# Swapping side chains on a minibinder for MraZ

The surface covered by this binder was a largely hydrophobic patch on the transcriptional regulator MraZ, from an unclassified member of the candidate division Zixibacteria. Strands and helices supplied its aromatic and aliphatic side chains, with charged and polar residues around them. The 93-residue helical binder met it through its first and fourth helices.

Target sequence: MSAFKGSHRIIIDEKNRLSLPAKLRRASQAAVNDQFVITLGLEGCLFVFAADEWQRIEDKLRNLSFTQANARMFIRMLLSQATDAELDRQGRITLPQSLLDQAKLKKEKEALVVGNLNRIEIWNTTVWENYLKNSSQTYEQVAESILL

Starting binder: SAENVLIFFQAARYNFFEMVLREADVSEGEKERLRQEALRLLRSGEYDRALELFKEVARKAGLEELIEAGEMIVRLIKEAAAEAEEERRRRAS

Predicted structure:
């Protein structure tokens, strides 16, 4: 799998909206219902899940017992990092400022939108490049030590 | 898919650890060491060892009441990982 084949450079507009590429929207196996959930991801990106995928995550949370204050704090922390997003008529989602800040994304700046079969990821372009560079450096270091 | 459930809870666990680490009464240098250790354990899939690190940091932060939440996340990760593996086996058979 190559993450680069499914990547798109999209400018976040002045109202914090990001156009989801049609190819990524159509890659969903579920019927298009224009409903997504945006969460904080790994390595500094944002995850974008279709609503039916998000429902599976919610179902796991509902199977936990949350009668204690610490469990309620855990759920509040998780849900505070998740935002419902509906596509507007132009195919854009609105990114909340808190998630923009955490992913180092800014309005009127380019973001990298990456398809990953089951989800969409949104990256700051510099953070993405550094992530790939660090991964390649680690692989090269291991390969060289084996060949010695 | 079980893979999306897994990756979400892995992200949630690391982000929760970072939140608790921010409250810990340790130096910024020690916070960076603990952050790098947590990332290493995440990447290697050593979920029980990552949980023990979280408990250590929670005690240093005076947030012991969050230890049970950490145990809940690790249980969810293990369940999702098992489901993801079963899904891969079905495709292979």
């Amino acid at each position: 799998m190559s993450a680069f084949k499914g990547s798109h450079r999209i400018i976040i507009d002045e109202k914090n909206r990001l156009s989801l590429p049609a190819k990524l929207r159509r890659a969903s196996q579920a019927a298009v219902n224009d409903q997504f959930v945006i969460t904080l991801g790994l390595e500094g990106c944002l995850f974008v899940f279709a609503a039916d995928e998000w429902q599976r995550i919610e179902d796991k949370l509902r199977n936990l017992s949350f009668t204690q204050a610490n469990a309620r704090m855990f759920i509040r922390m998780l849900l505070s990092q998740a935002t419902d997003a509906e596509l507007d008529r132009q195919g854009r989602i609105t990114l909340p400022q808190s998630l923009l800040d955490q992913a180092k994304l800014k309005k009127e700046k380019e973001a990298l939108v990456v398809g990953n079969l089951n989800r969409i990821e949104i990256w700051n372009t510099t953070v993405w490049e550094n992530y790939l560079k660090n991964s390649s450096q680690t692989y090269e270091q291991v390969a060289e030590s084996i060949l010695l | 898919s079980a893979e999306n459930v897994l990756i979400f809870f892995q992200a949630a666990r690391y982000n929760f650890f970072e939140m608790v680490l921010r409250e810990a009464d340790v130096s910024e240098g020690e916070k960076e060491r603990l952050r790098q250790e947590a990332l290493r354990l995440l990447r290697s899939g050593e979920y029980d060892r990552a949980l023990e690190l979280f408990k250590e940091v929670a005690r240093k932060a005076g947030l012991e009441e969050l230890i049970e939440a950490g145990e809940m996340i690790v249980r969810l990760i293990k369940e999702a990982a098992a489901e993801a593996e079963e899904e891969r086996r079905r495709r292979a058979s």

Every structure and outcome here was predicted, and none rests on a binding measurement. Each design applied swaps to the working design, meaning the best binder so far, and was compared with it. Swaps always refer to binder residues.

## 1. I7V/Q10E

I7V/Q10E left predicted binding essentially unchanged. Binder I7, in the first helix, had rested against target L42, F47 and R119; the shorter valine kept F47 and R119. Position 10 only grazed target L42 with either side chain. A smaller hydrophobic residue therefore seemed tolerable at position 7, but the starting binder remained the working design.

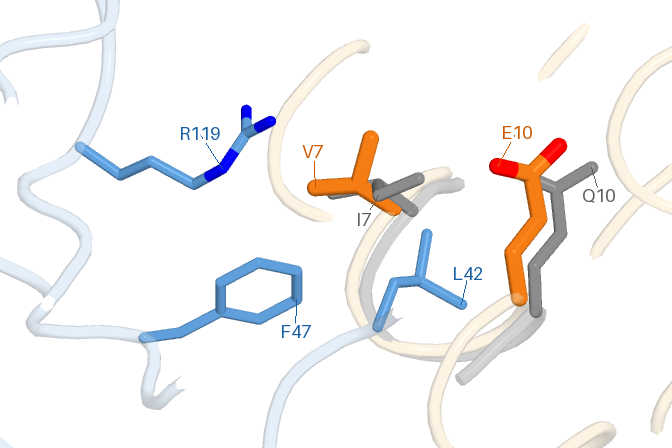
I7V/Q10E near target L42, F47 and R119, with old side chains in gray, new ones in orange and target residues in blue. Throughout, dashed lines are the polar contacts of just the one model drawn; the text goes by what most predictions agree on, which may be fewer bonds.

## 2. N4W/I7D

With N4W/I7D, the modelled interaction got much weaker. Binder N4 had hydrogen-bonded to target E53, R119 and the backbone of N118. Tryptophan still lay against F49 and N118 but kept only the bond to E53. Binder D7 formed a salt bridge with target R119 while losing L42 and F47. The new ion pair probably could not repay the lost hydrogen bonds and hydrophobic contact.

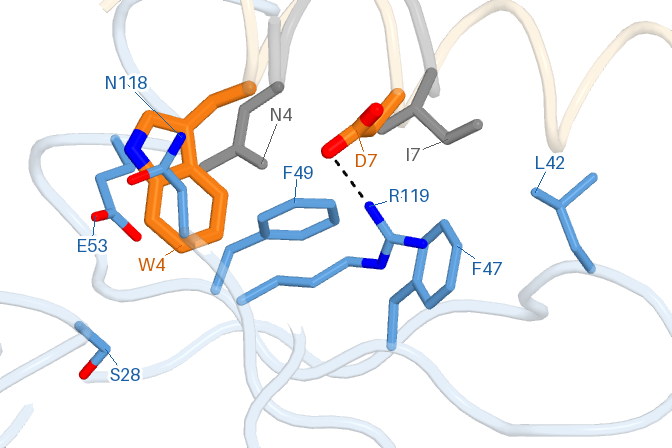
N4W/I7D with target L42, F47, F49, E53, N118 and R119.

## 3. A11N/E68F

A11N/E68F came out behind in the prediction, and the binder adopted a different pose. Binder A11 had fitted against target G41, L42 and F47, whereas asparagine merely brushed N70. Binder position 68, in the fourth helix, exchanged its hydrogen bond to target N70 for contact with T39, F47, F49, W54 and L78. Because the whole binder had moved, these contacts could not be read as additions to the old interface.

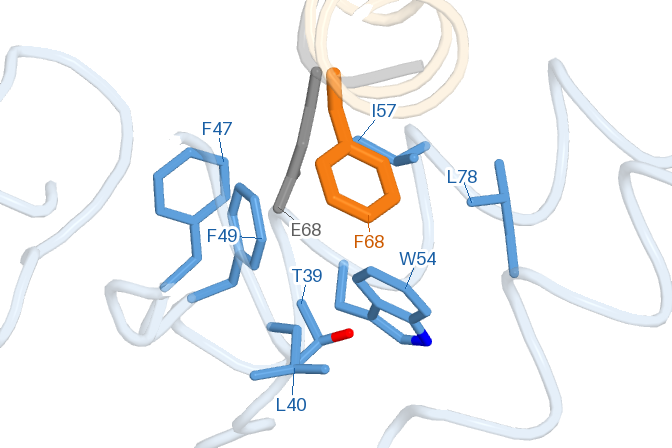
E68F, with the old binder laid onto the new pose, near target T39, F47, F49, W54 and L78.

## 4. R13L/L39V

Predicted binding was improved by R13L/L39V, which became the working design. Binder position 13 made no stable target contact before or after. In the second helix, V39 touched target E43, which leucine had not steadily done, and binder R43 gained packing and a hydrogen bond with target Y131. That helix may have settled better against the target, though neither swap was tested alone.

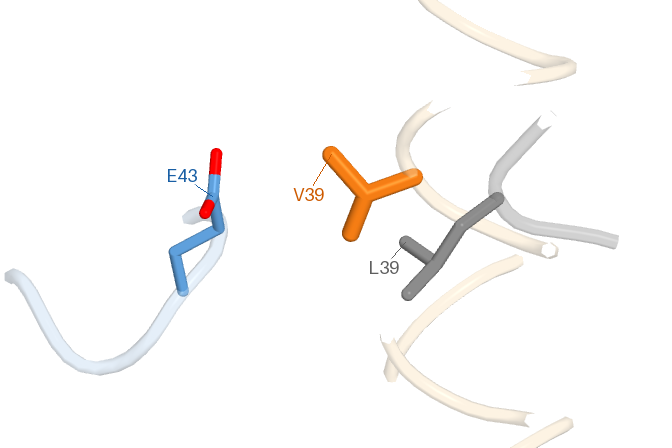
L39V beside target E43.

## 5. A12Y/R43V

A12Y/R43V was predicted to be deleterious. Binder A12 had hardly reached target L78, while tyrosine lay against F74, M77 and L78 and hydrogen-bonded to the target backbone. However, replacing binder R43 with valine removed a salt bridge to target E43 and the contacts with Y131. That loss may have outweighed the added packing, or the tyrosine may itself have fitted poorly.

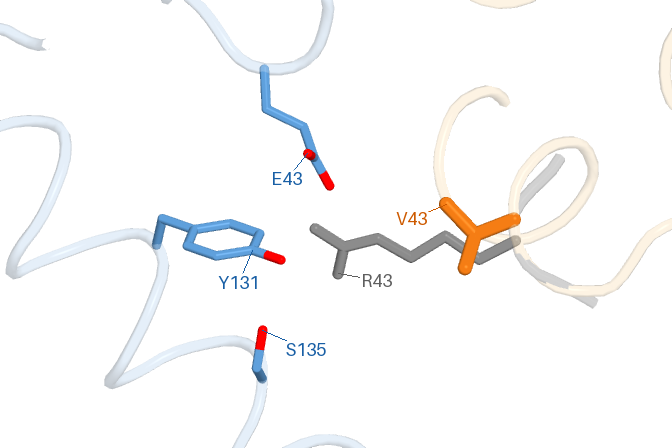
R43V with target E43, Y131 and S135.

## 6. A2D/R75E

The prediction for A2D/R75E was about level with the working design, so neither swap was kept. Binder position 2 had no lasting target contact as alanine or aspartate. Binder R75 had hydrogen-bonded to target Q68, and glutamate lost that bond, suggesting that it contributed little.

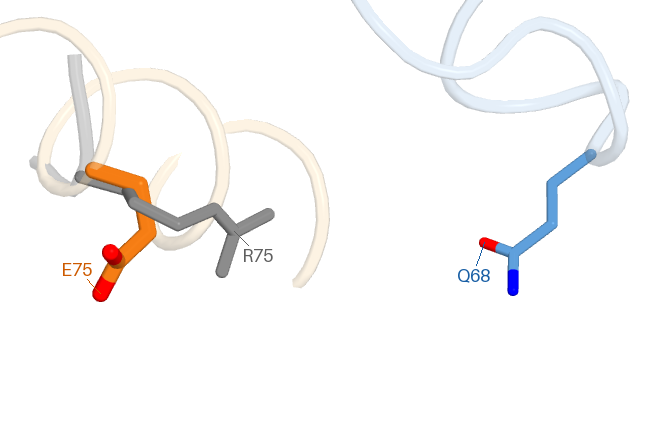
R75E near target Q68.

## 7. N4D/I73F

N4D/I73F made the binder much less likely to bind, by the model. Binder D4 gained a salt bridge to target R119 but lost the hydrogen bonds to E53 and N118, and placed its negative charge beside E53. Asparagine can donate hydrogen bonds, which charged aspartate cannot. Binder position 73 touched target F74 either way, leaving position 4 the likelier cause.

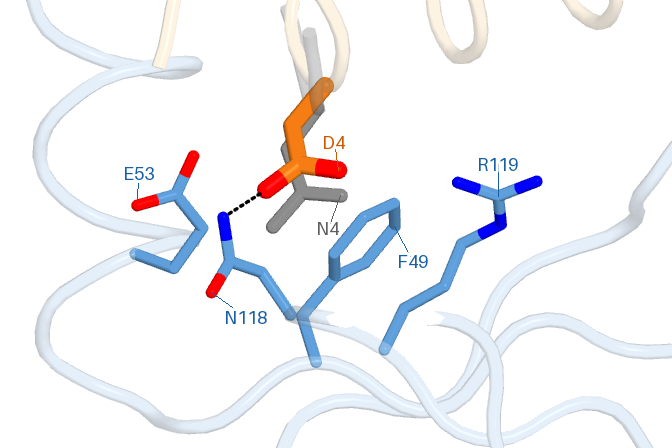
N4D among target F49, E53, N118 and R119.

## 8. A11V/F16V

A11V/F16V sharply reduced predicted binding. Binder V11 met the same target residues as alanine, G41, L42 and F47, but V16 kept only F74, losing the phenylalanine's reach to M77 and L78. Binder F8 also lost target T39 and F49, although it gained L78. Extra bulk at position 11 may have displaced the helix while the smaller residue at 16 left hydrophobic surface uncovered.

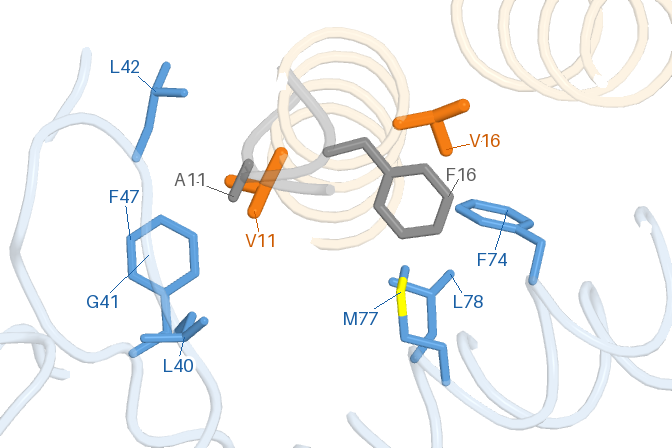
A11V/F16V with target L40, G41, L42, F47, F74, M77 and L78.

## 9. R43K/E79R

R43K/E79R was predicted to be neutral and was not carried forward. Binder K43 preserved the salt bridge to target E43 but not the contacts with Y131. Binder R79 lost the bridge that glutamate had made to target K60. Positive charge thus appeared sufficient at position 43, and the bridge from 79 dispensable.

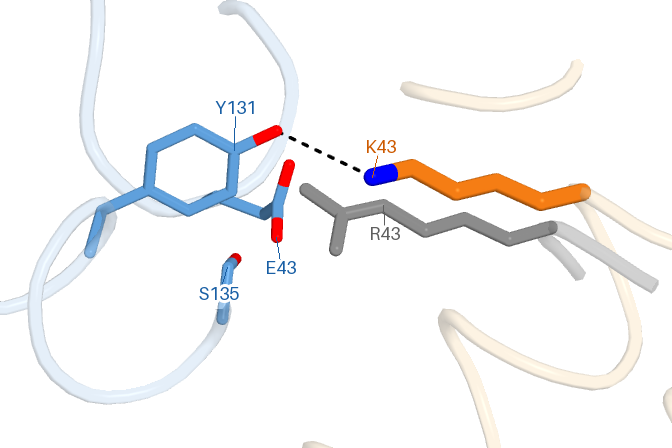
R43K with target E43, Y131 and S135.

## 10. A2D/F17L

A2D/F17L came out ahead in the prediction and became the working design. Binder D2 formed a salt bridge with target R56, where alanine had made no stable contact. Binder position 17 stayed off the target, while L66 gained contact with target M77. In design 6, A2D had brought neither a bridge nor an improvement, so its value may have depended on the accompanying swap. The contacts did not explain the part played by F17L.

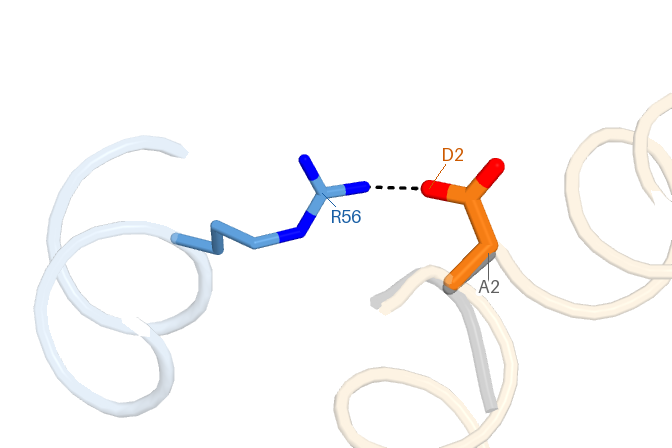
A2D beside target R56.

## 11. N15S/R43N

The modelled interaction got weaker with N15S/R43N. Binder N15 had lain against target L40 and hydrogen-bonded to the backbone of G41; the shorter serine bonded to Q81 instead. Uncharged binder N43 lost both the salt bridge to target E43 and the bond to Y131. Both swaps loosened the hold on neighboring target residues, so either could have been responsible.

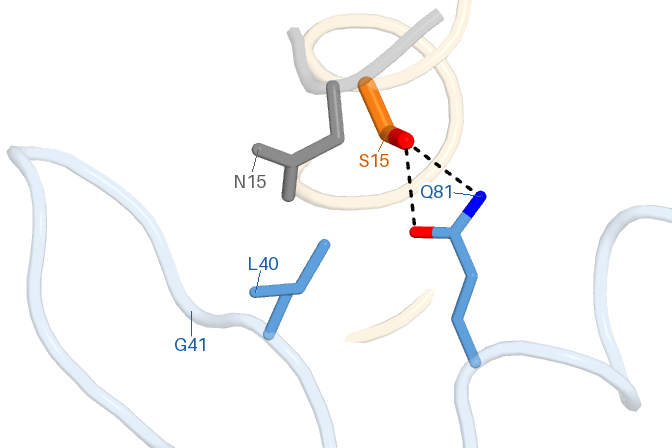
N15S with target L40, G41 and Q81.

## 12. Y14I/M72F

Predicted binding was reduced by Y14I/M72F. Binder Y14 had spanned target L42 and E43, but isoleucine reached only L42, and neighboring binder N15 lost its bond to target G41. Binder F72 kept target L64, A71 and F74 but lost N70. A rigid ring may have followed this surface less well than flexible methionine, although the two swaps could not be separated.

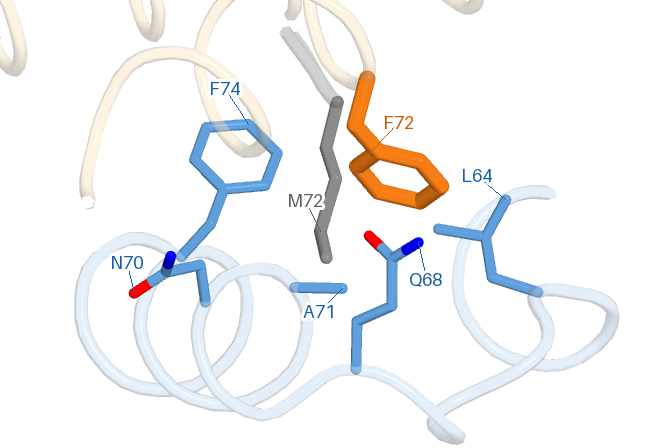
M72F with target L64, Q68, N70, A71 and F74.

## 13. F9L/R43K

F9L/R43K was less likely to bind, by the model. Binder F9 had packed against target K60 and L61, whereas leucine only skimmed L61 and F74. Binder K43 retained the salt bridge to target E43 and the hydrogen bond to Y131. Since R43K had also been tolerated in design 9, losing the aromatic ring was the more plausible cause.

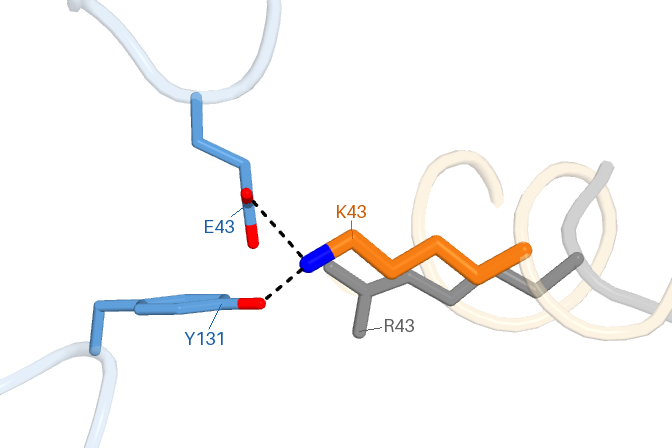
R43K with target E43 and Y131.

## 14. N4D/A11L

N4D/A11L fell far behind in the prediction. Binder D4 again traded its hydrogen bonds for a salt bridge to target R119 and a like charge beside E53. Binder L11 gained target L40 but lost F47, and binder F8 lost target T39. The result echoed designs 7 and 8, consistent with a need for a neutral amide at position 4 and little room at 11.

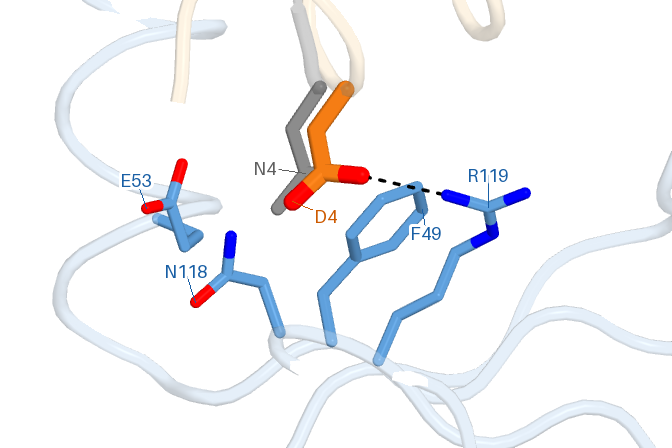
N4D with target F49, E53, N118 and R119.

## 15. F8N/N15T

F8N/N15T was predicted to be strongly deleterious. Binder F8 had nestled among target T39, F49, W54 and I57; small, polar asparagine kept only I57. Binder T15 lost the hydrogen bond to the backbone of target G41 and made only glancing contacts. Vacating the hydrophobic pocket probably cost much, but position 15 may have shared the blame.

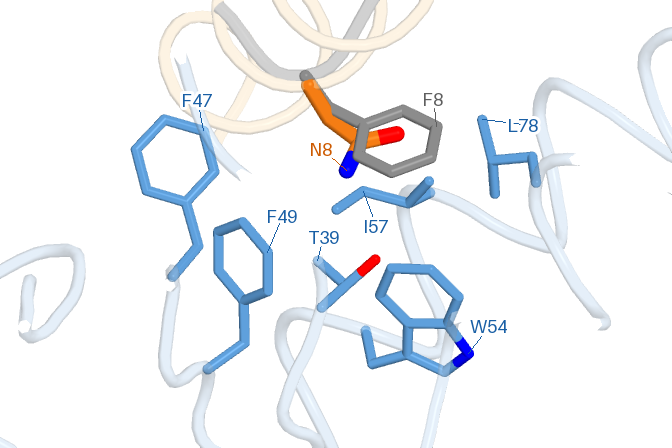
F8N with target T39, F47, F49, W54, I57 and L78.

## 16. M72F/E83K

M72F/E83K weakened the modelled interaction. Of methionine's target partners, L64, N70, A71 and F74, binder F72 kept only A71. Binder E83 had formed a salt bridge with target K60, and lysine put a like charge there instead. Poorer packing and repulsion were both plausible causes.

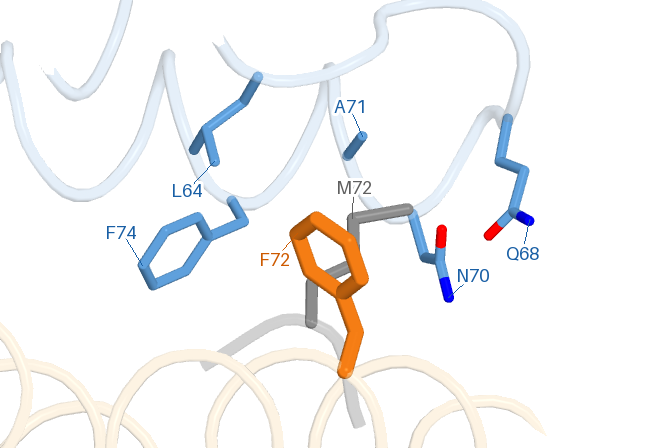
M72F near target L64, Q68, N70, A71 and F74.

## The resulting binder

Design 10 was the best overall, carrying R13L/L39V and A2D/F17L. Its predicted binding was greatly improved over the start, and its interface was modelled with confidence.

Final binder: SDENVLIFFQAALYNFLEMVLREADVSEGEKERLRQEAVRLLRSGEYDRALELFKEVARKAGLEELIEAGEMIVRLIKEAAAEAEEERRRRAS

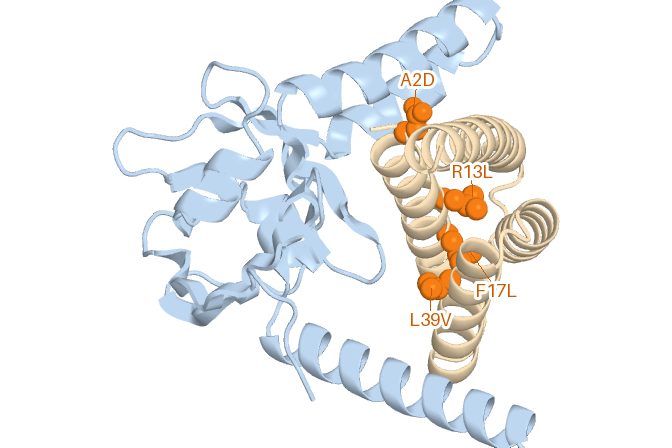
The whole final complex, with the target in pale blue, the binder in pale orange and side chains that differ from the start as orange spheres.

## What this target wants from a binder

The predictions favored keeping the first helix's hydrophobic face, although paired swaps made each position's role an inference. Binder F8, F9 and F16 supplied large aromatic rings against target F49/W54/I57, K60/L61 and F74/M77/L78, respectively. Position 7 suited isoleucine or valine, and position 11 suited a small alanine against target G41, L42 and F47. Binder Y14 covered target L42 and E43, while flexible M72 in the fourth helix spanned target L64 to F74.

Around that face, the model favored asparagine at binder position 4, bonding to target E53, N118 and R119, and at 15, bonding to the backbone of target G41. It also favored arginine or lysine at binder position 43, opposite target E43. The best design placed acidic residues at binder positions 2 and 83, facing target R56 and K60.

The predictions argued against shrinking the aromatic anchors, enlarging position 11, putting a rigid ring at 72, or placing like charges beside target E53 or K60. A new salt bridge was no guarantee of better predicted binding when it came at the expense of existing hydrogen bonds or hydrophobic packing.